Side-chain changes in a nanobody against holo-[acyl-carrier-protein] synthase

The target is holo-[acyl-carrier-protein] synthase from Gammaproteobacteria: MRILGIGTDLASIPRMAGLLERHGERLARRILHPVEWPGYHSSAAPAAFLARRFAAKEAASKALGVGVGAHMRFMDVGVDHDARGRPLLVFSGRAAETAGRLGVKESHISITDDRDYALAFVILQG

The starting nanobody, numbered sequentially rather than by an antibody scheme, is: EVQLVESGGGLVQAGGSLRLFCAASGFTYPSYHDAWLRQAPGKRREWVADIDKDGSIYYADSVKDRFTISRDNAKNTVSLQMNSLKPEDTAIYFCARQVVVGGGGGKSYGSAKIYWGQGTQVTVSS

This is the structural model for those sequences.
Amino acid sequence: MRILGIGTDLASIPRMAGLLERHGERLARRILHPVEWPGYHSSAAPAAFLARRFAAKEAASKALGVGVGAHMRFMDVGVDHDARGRPLLVFSGRAAETAGRLGVKESHISITDDRDYALAFVILQG
Amino acid sequence: EVQLVESGGGLVQAGGSLRLFCAASGFTYPSYHDAWLRQAPGKRREWVADIDKDGSIYYADSVKDRFTISRDNAKNTVSLQMNSLKPEDTAIYFCARQVVVGGGGGKSYGSAKIYWGQGTQVTVSS
Repeated sequence: MRILGIGTDLASIPRMAGLLERHGERLARRILHPVEWPGYHSSAAPAAFLARRFAAKEAASKALGVGVGAHMRFMDVGVDHDARGRPLLVFSGRAAETAGRLGVKESHISITDDRDYALAFVILQG
Repeated sequence: EVQLVESGGGLVQAGGSLRLFCAASGFTYPSYHDAWLRQAPGKRREWVADIDKDGSIYYADSVKDRFTISRDNAKNTVSLQMNSLKPEDTAIYFCARQVVVGGGGGKSYGSAKIYWGQGTQVTVSS
């Protein structure tokens, strides 16, 4: 298999906290895929949670080669977890269309955060 | 060995109905995210519907209220009931299954695979 795309993104947790304070649940509805809602609702740190998910979707979009904005549907990319808590990508909607067009057979994602930032790194193979 | 095989395609008059099946074999994972996509001649692959690991269902706007996705885990099948068919529904229909394949030994990242079926042709005549 060959690398089809790589993406990385860094998101500010304090900036996300400010956005969450101003916009409430409307912000989460714009960011989160349905598979992510149970984790969001149970999180003790919702701003950090959203920053991690925002970074993950941005990284995935870059790896897919799609633009951020009018074609970006954050809710089309989900971060789910396996039984051991490892993150994995779920592609829906336009993200699934693009993954199919590119011939994506495997996805890899790592997500981390430190104090003020969340970072995500995505590799797509096919 | 893992396989997805679509069936049920064919020629149908506009306004008619057709049911597609995706037979999944060789999968040993506990849960799946399954999808139908389609590709018309000379067009991009288009997402049609999802059924996630928890059974939640999502449709593209172009097929909403006309198409129904379902999954029978005991029979290892995913189905797409297509009603009120239009000439623009003419396409090769593919099923796709996303599974968790585990991360690296470090536990800091996760990996998923996407399996694609070969496709079944649906032709809607006016």

All structures and effects on binding described here come from computation, not from measurement.

1. The change Y109T, in CDR3, has a positive predicted effect. Tyrosine rests against target S110, and the smaller threonine keeps that contact while adding a hydrogen bond to it. Elsewhere, binder K53 gains a hydrogen bond to the backbone of target H81, and the backbones of binder S108 and target I111 pair up. The contacts do not establish which of these, if any, causes the gain. This variant becomes the parent, the best design so far, on which further changes are made and judged.

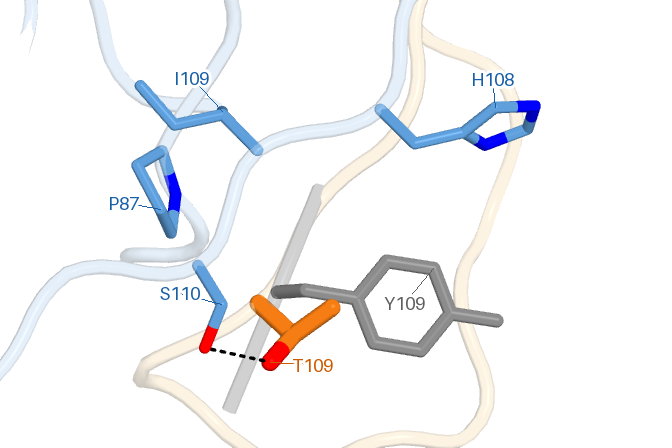
Y109T is shown with the old side chain in gray, the new one in orange, and target P87, H108, I109 and S110 in blue. The close-ups each come from a single predicted structure, whose polar contacts are dashed; a bond that most other predictions lack is treated as absent in the text.

2. For K107L, also in CDR3, the predicted effect is neutral. Lysine only grazes the target stretch from R84 to P87, whereas leucine settles against R84 and R86. Removing a positive charge near arginines and adding nonpolar contact looks attractive, but contact with these flexible loop side chains may be worth little. The parent keeps K107.

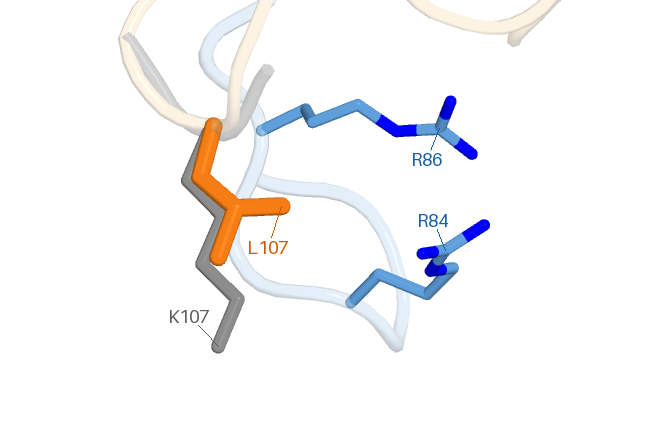
K107L is shown beside target R84 and R86.

3. In CDR1, Y32L gives a positive predicted effect. The tyrosine has no consistent contact with the target, while leucine lies against L88 on a target strand. Leucines fit together well and shield each other from water, so this new hydrophobic contact is the likely source of the gain. It comes despite binder R44 sitting close to the similarly charged target R101. The change is carried forward.

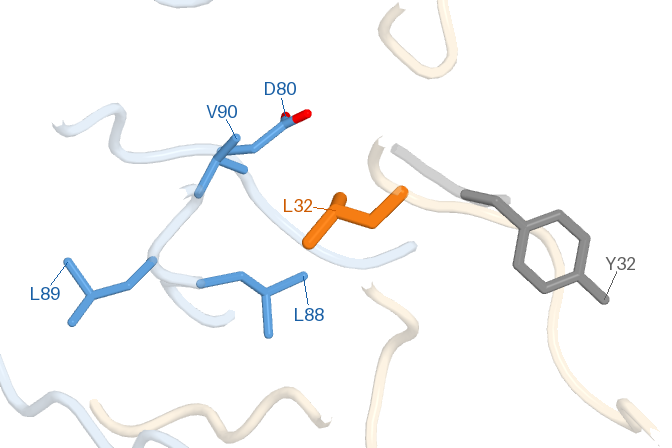
Y32L is shown with target D80, L88, L89 and V90.

4. The CDR3 change T109S is predicted to have essentially no effect. Serine, which is threonine without its methyl group, still touches target S110 but loses the hydrogen bond to it, while binder H33 picks up contact with target S92. The result suggests that the bond to S110 contributes little. T109 stays.

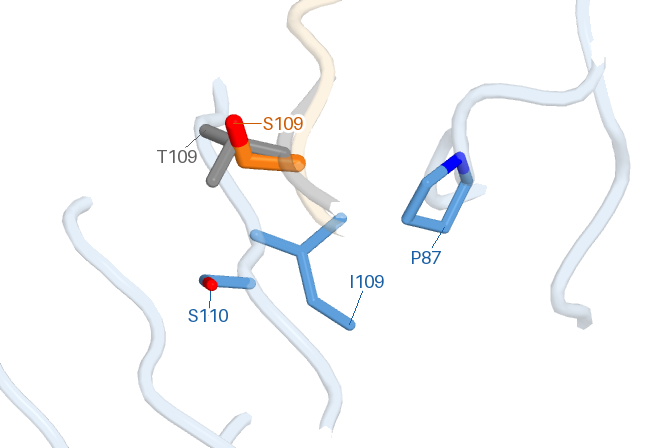
T109S is shown with target P87, I109 and S110.

5. One position earlier, S108T is neutral in its predicted effect. Both residues pair their backbone with that of target I111. The variant adds a hydrogen bond from its backbone to target S110, and binder H33 again meets target S92. Position 108 interacts through its main chain, which may be why an extra methyl group hardly matters. The parent is unchanged.

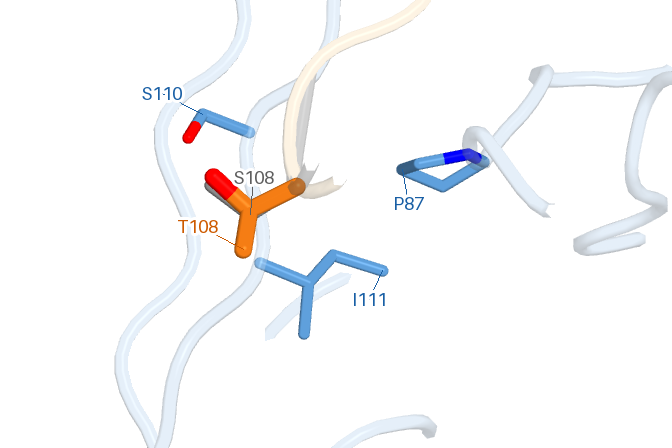
S108T is shown alongside target P87, S110 and I111.

6. With Q98I, near the start of CDR3, the predicted effect is strongly negative. In the parent, glutamine lies against target F91 and hydrogen-bonds to its backbone. Isoleucine has no polar group to make that bond, and it branches close to the main chain, so both chemistry and shape may be at fault. The variant cannot be placed reliably on the target, which leaves its contacts unknown. Q98 is retained.

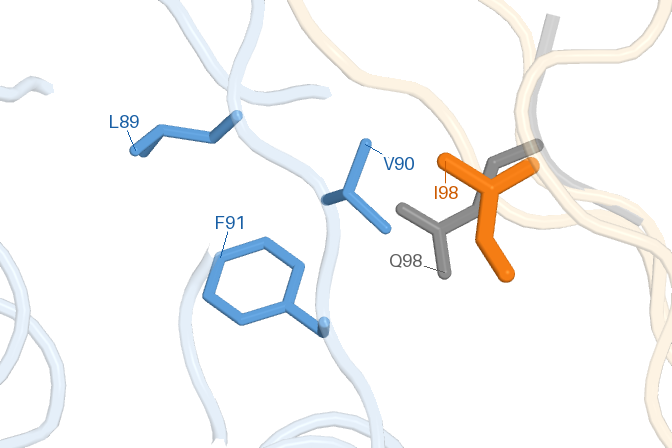
Q98I is laid onto the parent's pose, with target L89, V90 and F91.

7. Placing proline in CDR3 through K107P has a negligible predicted effect. Like lysine, proline only brushes target G85, R86 and P87, and the faint contact with R84 disappears. Since lysine, leucine and the conformationally restricted proline all fare alike, this position appears to ask little of its side chain. The change is not kept.

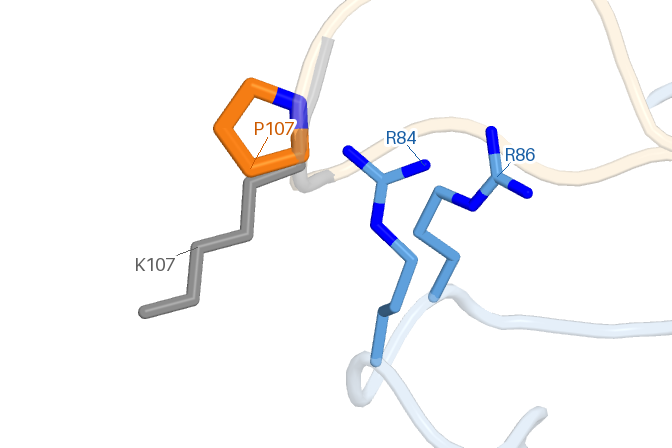
K107P is shown near target R84 and R86.

8. T109Y restores the starting residue in CDR3, and the predicted effect is neutral. Tyrosine keeps contact with target S110 but gives up the hydrogen bond, and binder S108 loses its backbone pairing with target I111. Reversing the gain of variant 1 might be expected to cost something, and the contacts do not explain why it does not. The advantage of threonine may depend on the rest of the binder, which now includes L32. The parent retains T109.

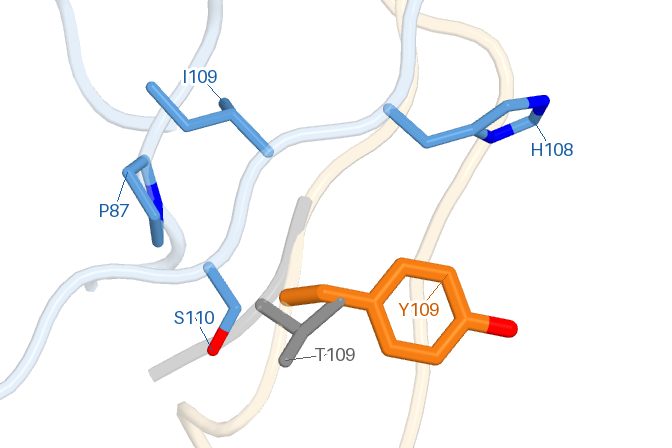
T109Y is shown with target P87, H108, I109 and S110.

9. No appreciable effect is predicted for K113N in CDR3. Lysine lies along target E106 and forms a salt bridge with it, whereas the shorter, uncharged asparagine scarcely reaches target K105 or E106. Meanwhile, binder R44 trades its proximity to target R101 for proximity to target R94 and gains a salt bridge with target E97. That bridge may offset the lost one, or the original may simply be worth little. K113 remains.

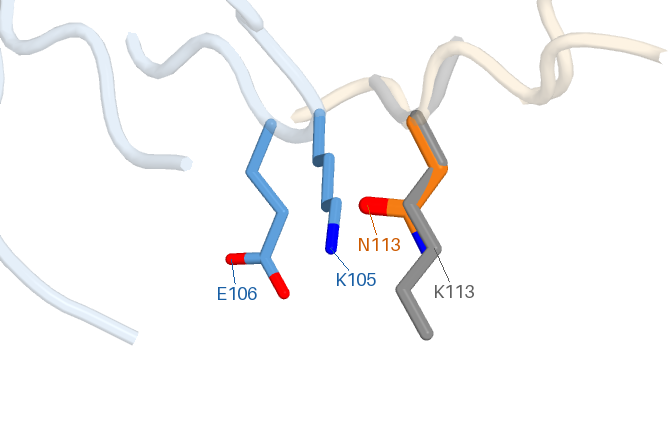
K113N is shown beside target K105 and E106.

10. G106E, at the end of the glycine run in CDR3, has a negative predicted effect. Both residues make only glancing contact with target R86, so the added negative charge earns no salt bridge. Farther along the loop, binder G110 loses its backbone hydrogen bond with target P87. A plausible reading is that glycine permits a loop shape that glutamate disturbs. The parent keeps G106.

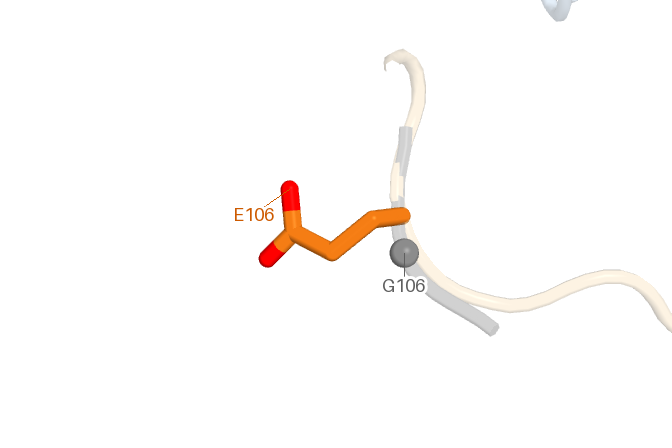
G106E is shown with no target residue close enough to be drawn.

11. The predicted effect of G110M, in CDR3, is large and negative. The parent's glycine makes backbone hydrogen bonds with the backbones of target P87 and I109, an arrangement that brings the chains close together. There is probably no room for a methionine side chain here, although the variant yields no dependable model of the complex in which to check this. The change is discarded.

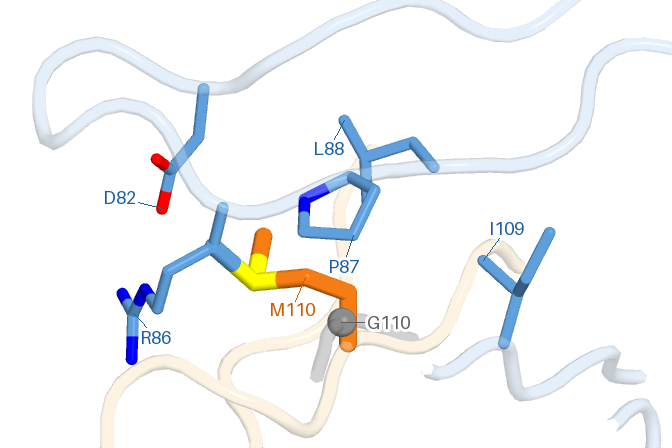
G110M is shown among target D82, R86, P87, L88 and I109.

12. In CDR2, K53T produces a negative predicted effect. Lysine rests against target D80, forms a salt bridge with it and hydrogen-bonds to the backbone of target H81. Threonine retains only a marginal contact with D80. The loss suggests that this site needs the reach and positive charge that lysine supplies, and K53 stays in the parent.

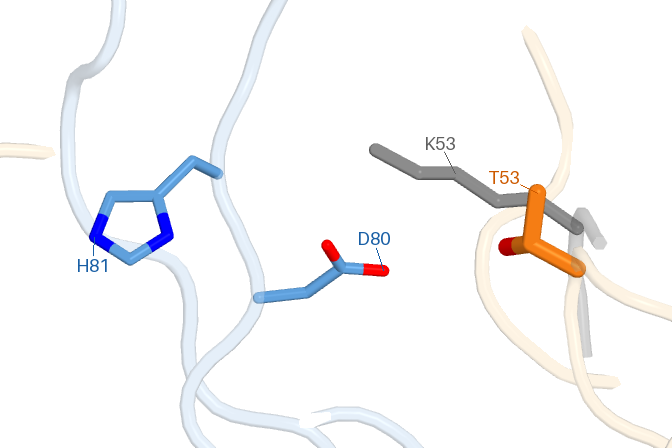
K53T is shown with target D80 and H81.

13. Shortening a CDR3 side chain by V100A has a positive predicted effect. Valine touches both D82 and L88 of the target, while alanine touches only L88. The smaller residue may relieve crowding, or spare the charged aspartate a nonpolar neighbor, while preserving the hydrophobic contact. Losing a contact can thus accompany an improvement. This variant becomes the parent.

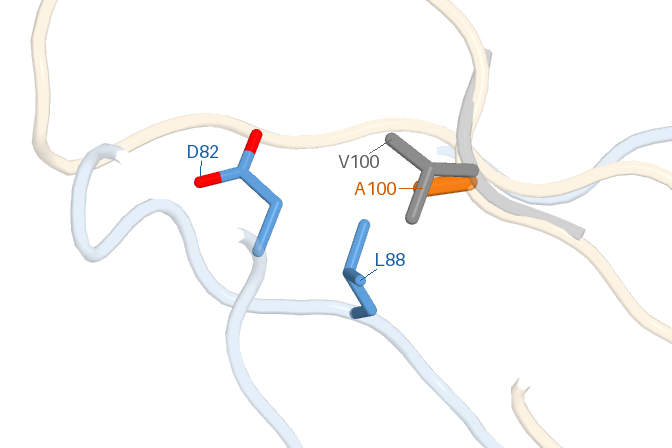
V100A is shown next to target D82 and L88.

14. On the parent that now carries A100, T109S is neutral in its predicted effect. Serine again stays against target S110 without threonine's hydrogen bond. This time no contact is gained elsewhere, which strengthens the inference that the bond is dispensable. Threonine is kept.

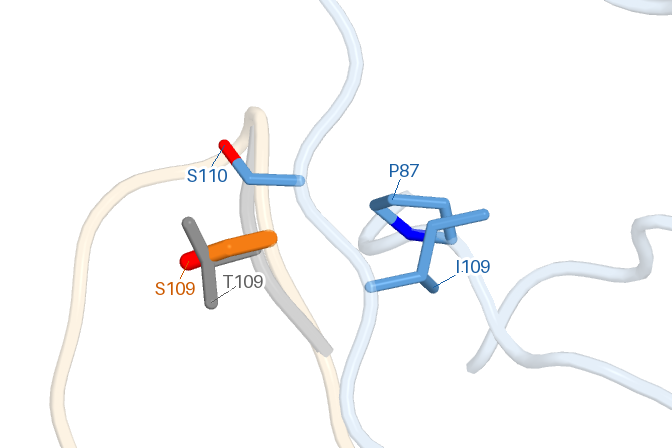
T109S is shown in the A100 background with target P87, I109 and S110.

15. For D52N, in CDR2, the predicted effect is positive. Aspartate and asparagine are similar in size and both lie against target V35, so the contacts alone do not explain the gain. One possibility is that a neutral amide is easier than a charged carboxylate to hold beside a nonpolar valine, where access to water is reduced. The change is carried forward.

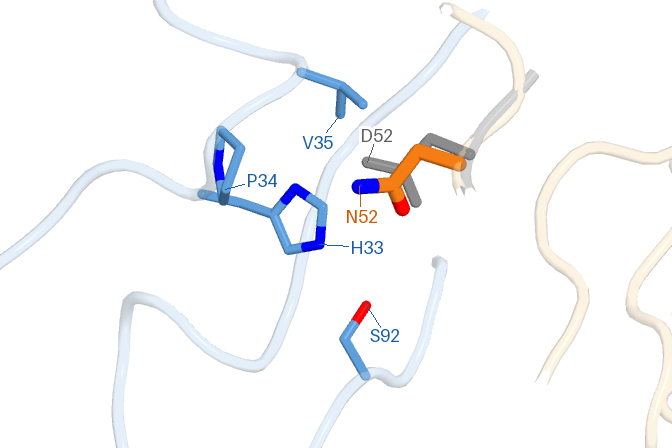
D52N is shown with target H33, P34, V35 and S92.

16. With N52 in place, T109S has no appreciable predicted effect. As before, contact with target S110 survives and the hydrogen bond does not. Serine therefore appears to be an adequate substitute in each background tested, but it offers no advantage, and the parent stands.

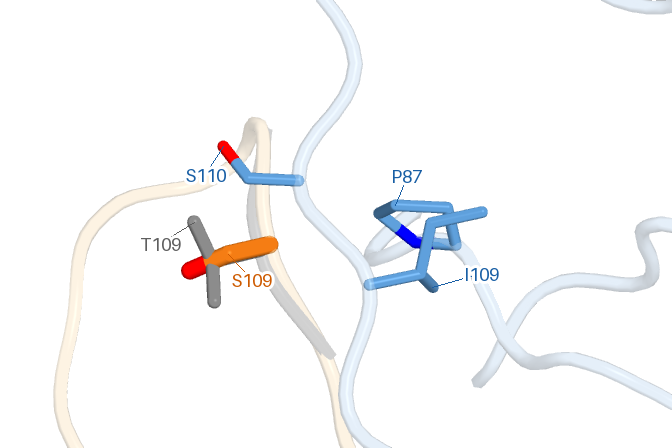
T109S is shown in the N52 background with target P87, I109 and S110.

The best design is variant 15, which combines Y32L, D52N, V100A and Y109T. Relative to the starting nanobody, their joint predicted effect is strongly positive, and the interface is modelled with confidence.

Its sequence is: EVQLVESGGGLVQAGGSLRLFCAASGFTYPSLHDAWLRQAPGKRREWVADINKDGSIYYADSVKDRFTISRDNAKNTVSLQMNSLKPEDTAIYFCARQVAVGGGGGKSTGSAKIYWGQGTQVTVSS

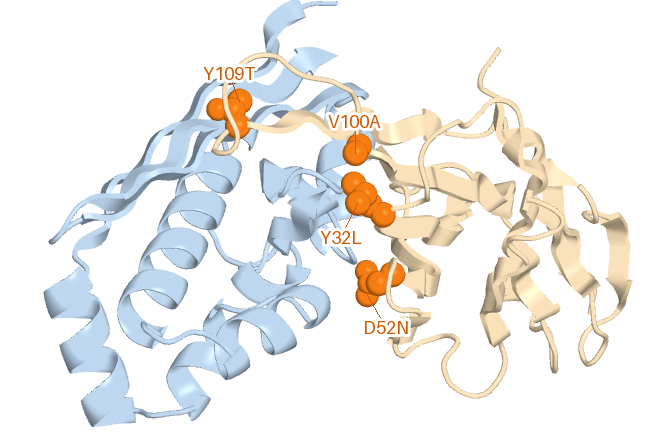
The final complex is shown with the target in pale blue, the binder in pale orange and the side chains that differ from the start as orange spheres.

Against this target, the predictions favor a binder whose CDR3 pairs with the target's main chain. Binder S108, G110, A112 and I114 form backbone hydrogen bonds with target I111, I109, S107 and K105, respectively, and G110 also bonds to target P87. Glycine is preferred at binder positions 110 and 106, probably for close approach and loop shape. The polar side chains with the clearest support are binder Q98, which reaches the backbone of target F91, and binder K53, whose long, positively charged side chain meets target D80.

Around target L88, the predictions favor modest nonpolar side chains, with leucine at binder position 32 and alanine at 100. Beside target V35, they favor a neutral amide at binder position 52. Framework residues L37, W47 and W116 cover the target surface at G93, A96, E97 and G100 in the model, although no variant tests them. Binder positions 107, 108 and 113 tolerate the substitutions tried, and position 109 accepts threonine or serine, with tyrosine less consistent.

The changes to avoid are a bulky residue at binder position 110, a branched nonpolar one at 98, a short uncharged one at 53, and acidic residues at 52 or 106. An added contact or hydrogen bond is not, by itself, a reason to expect better predicted binding.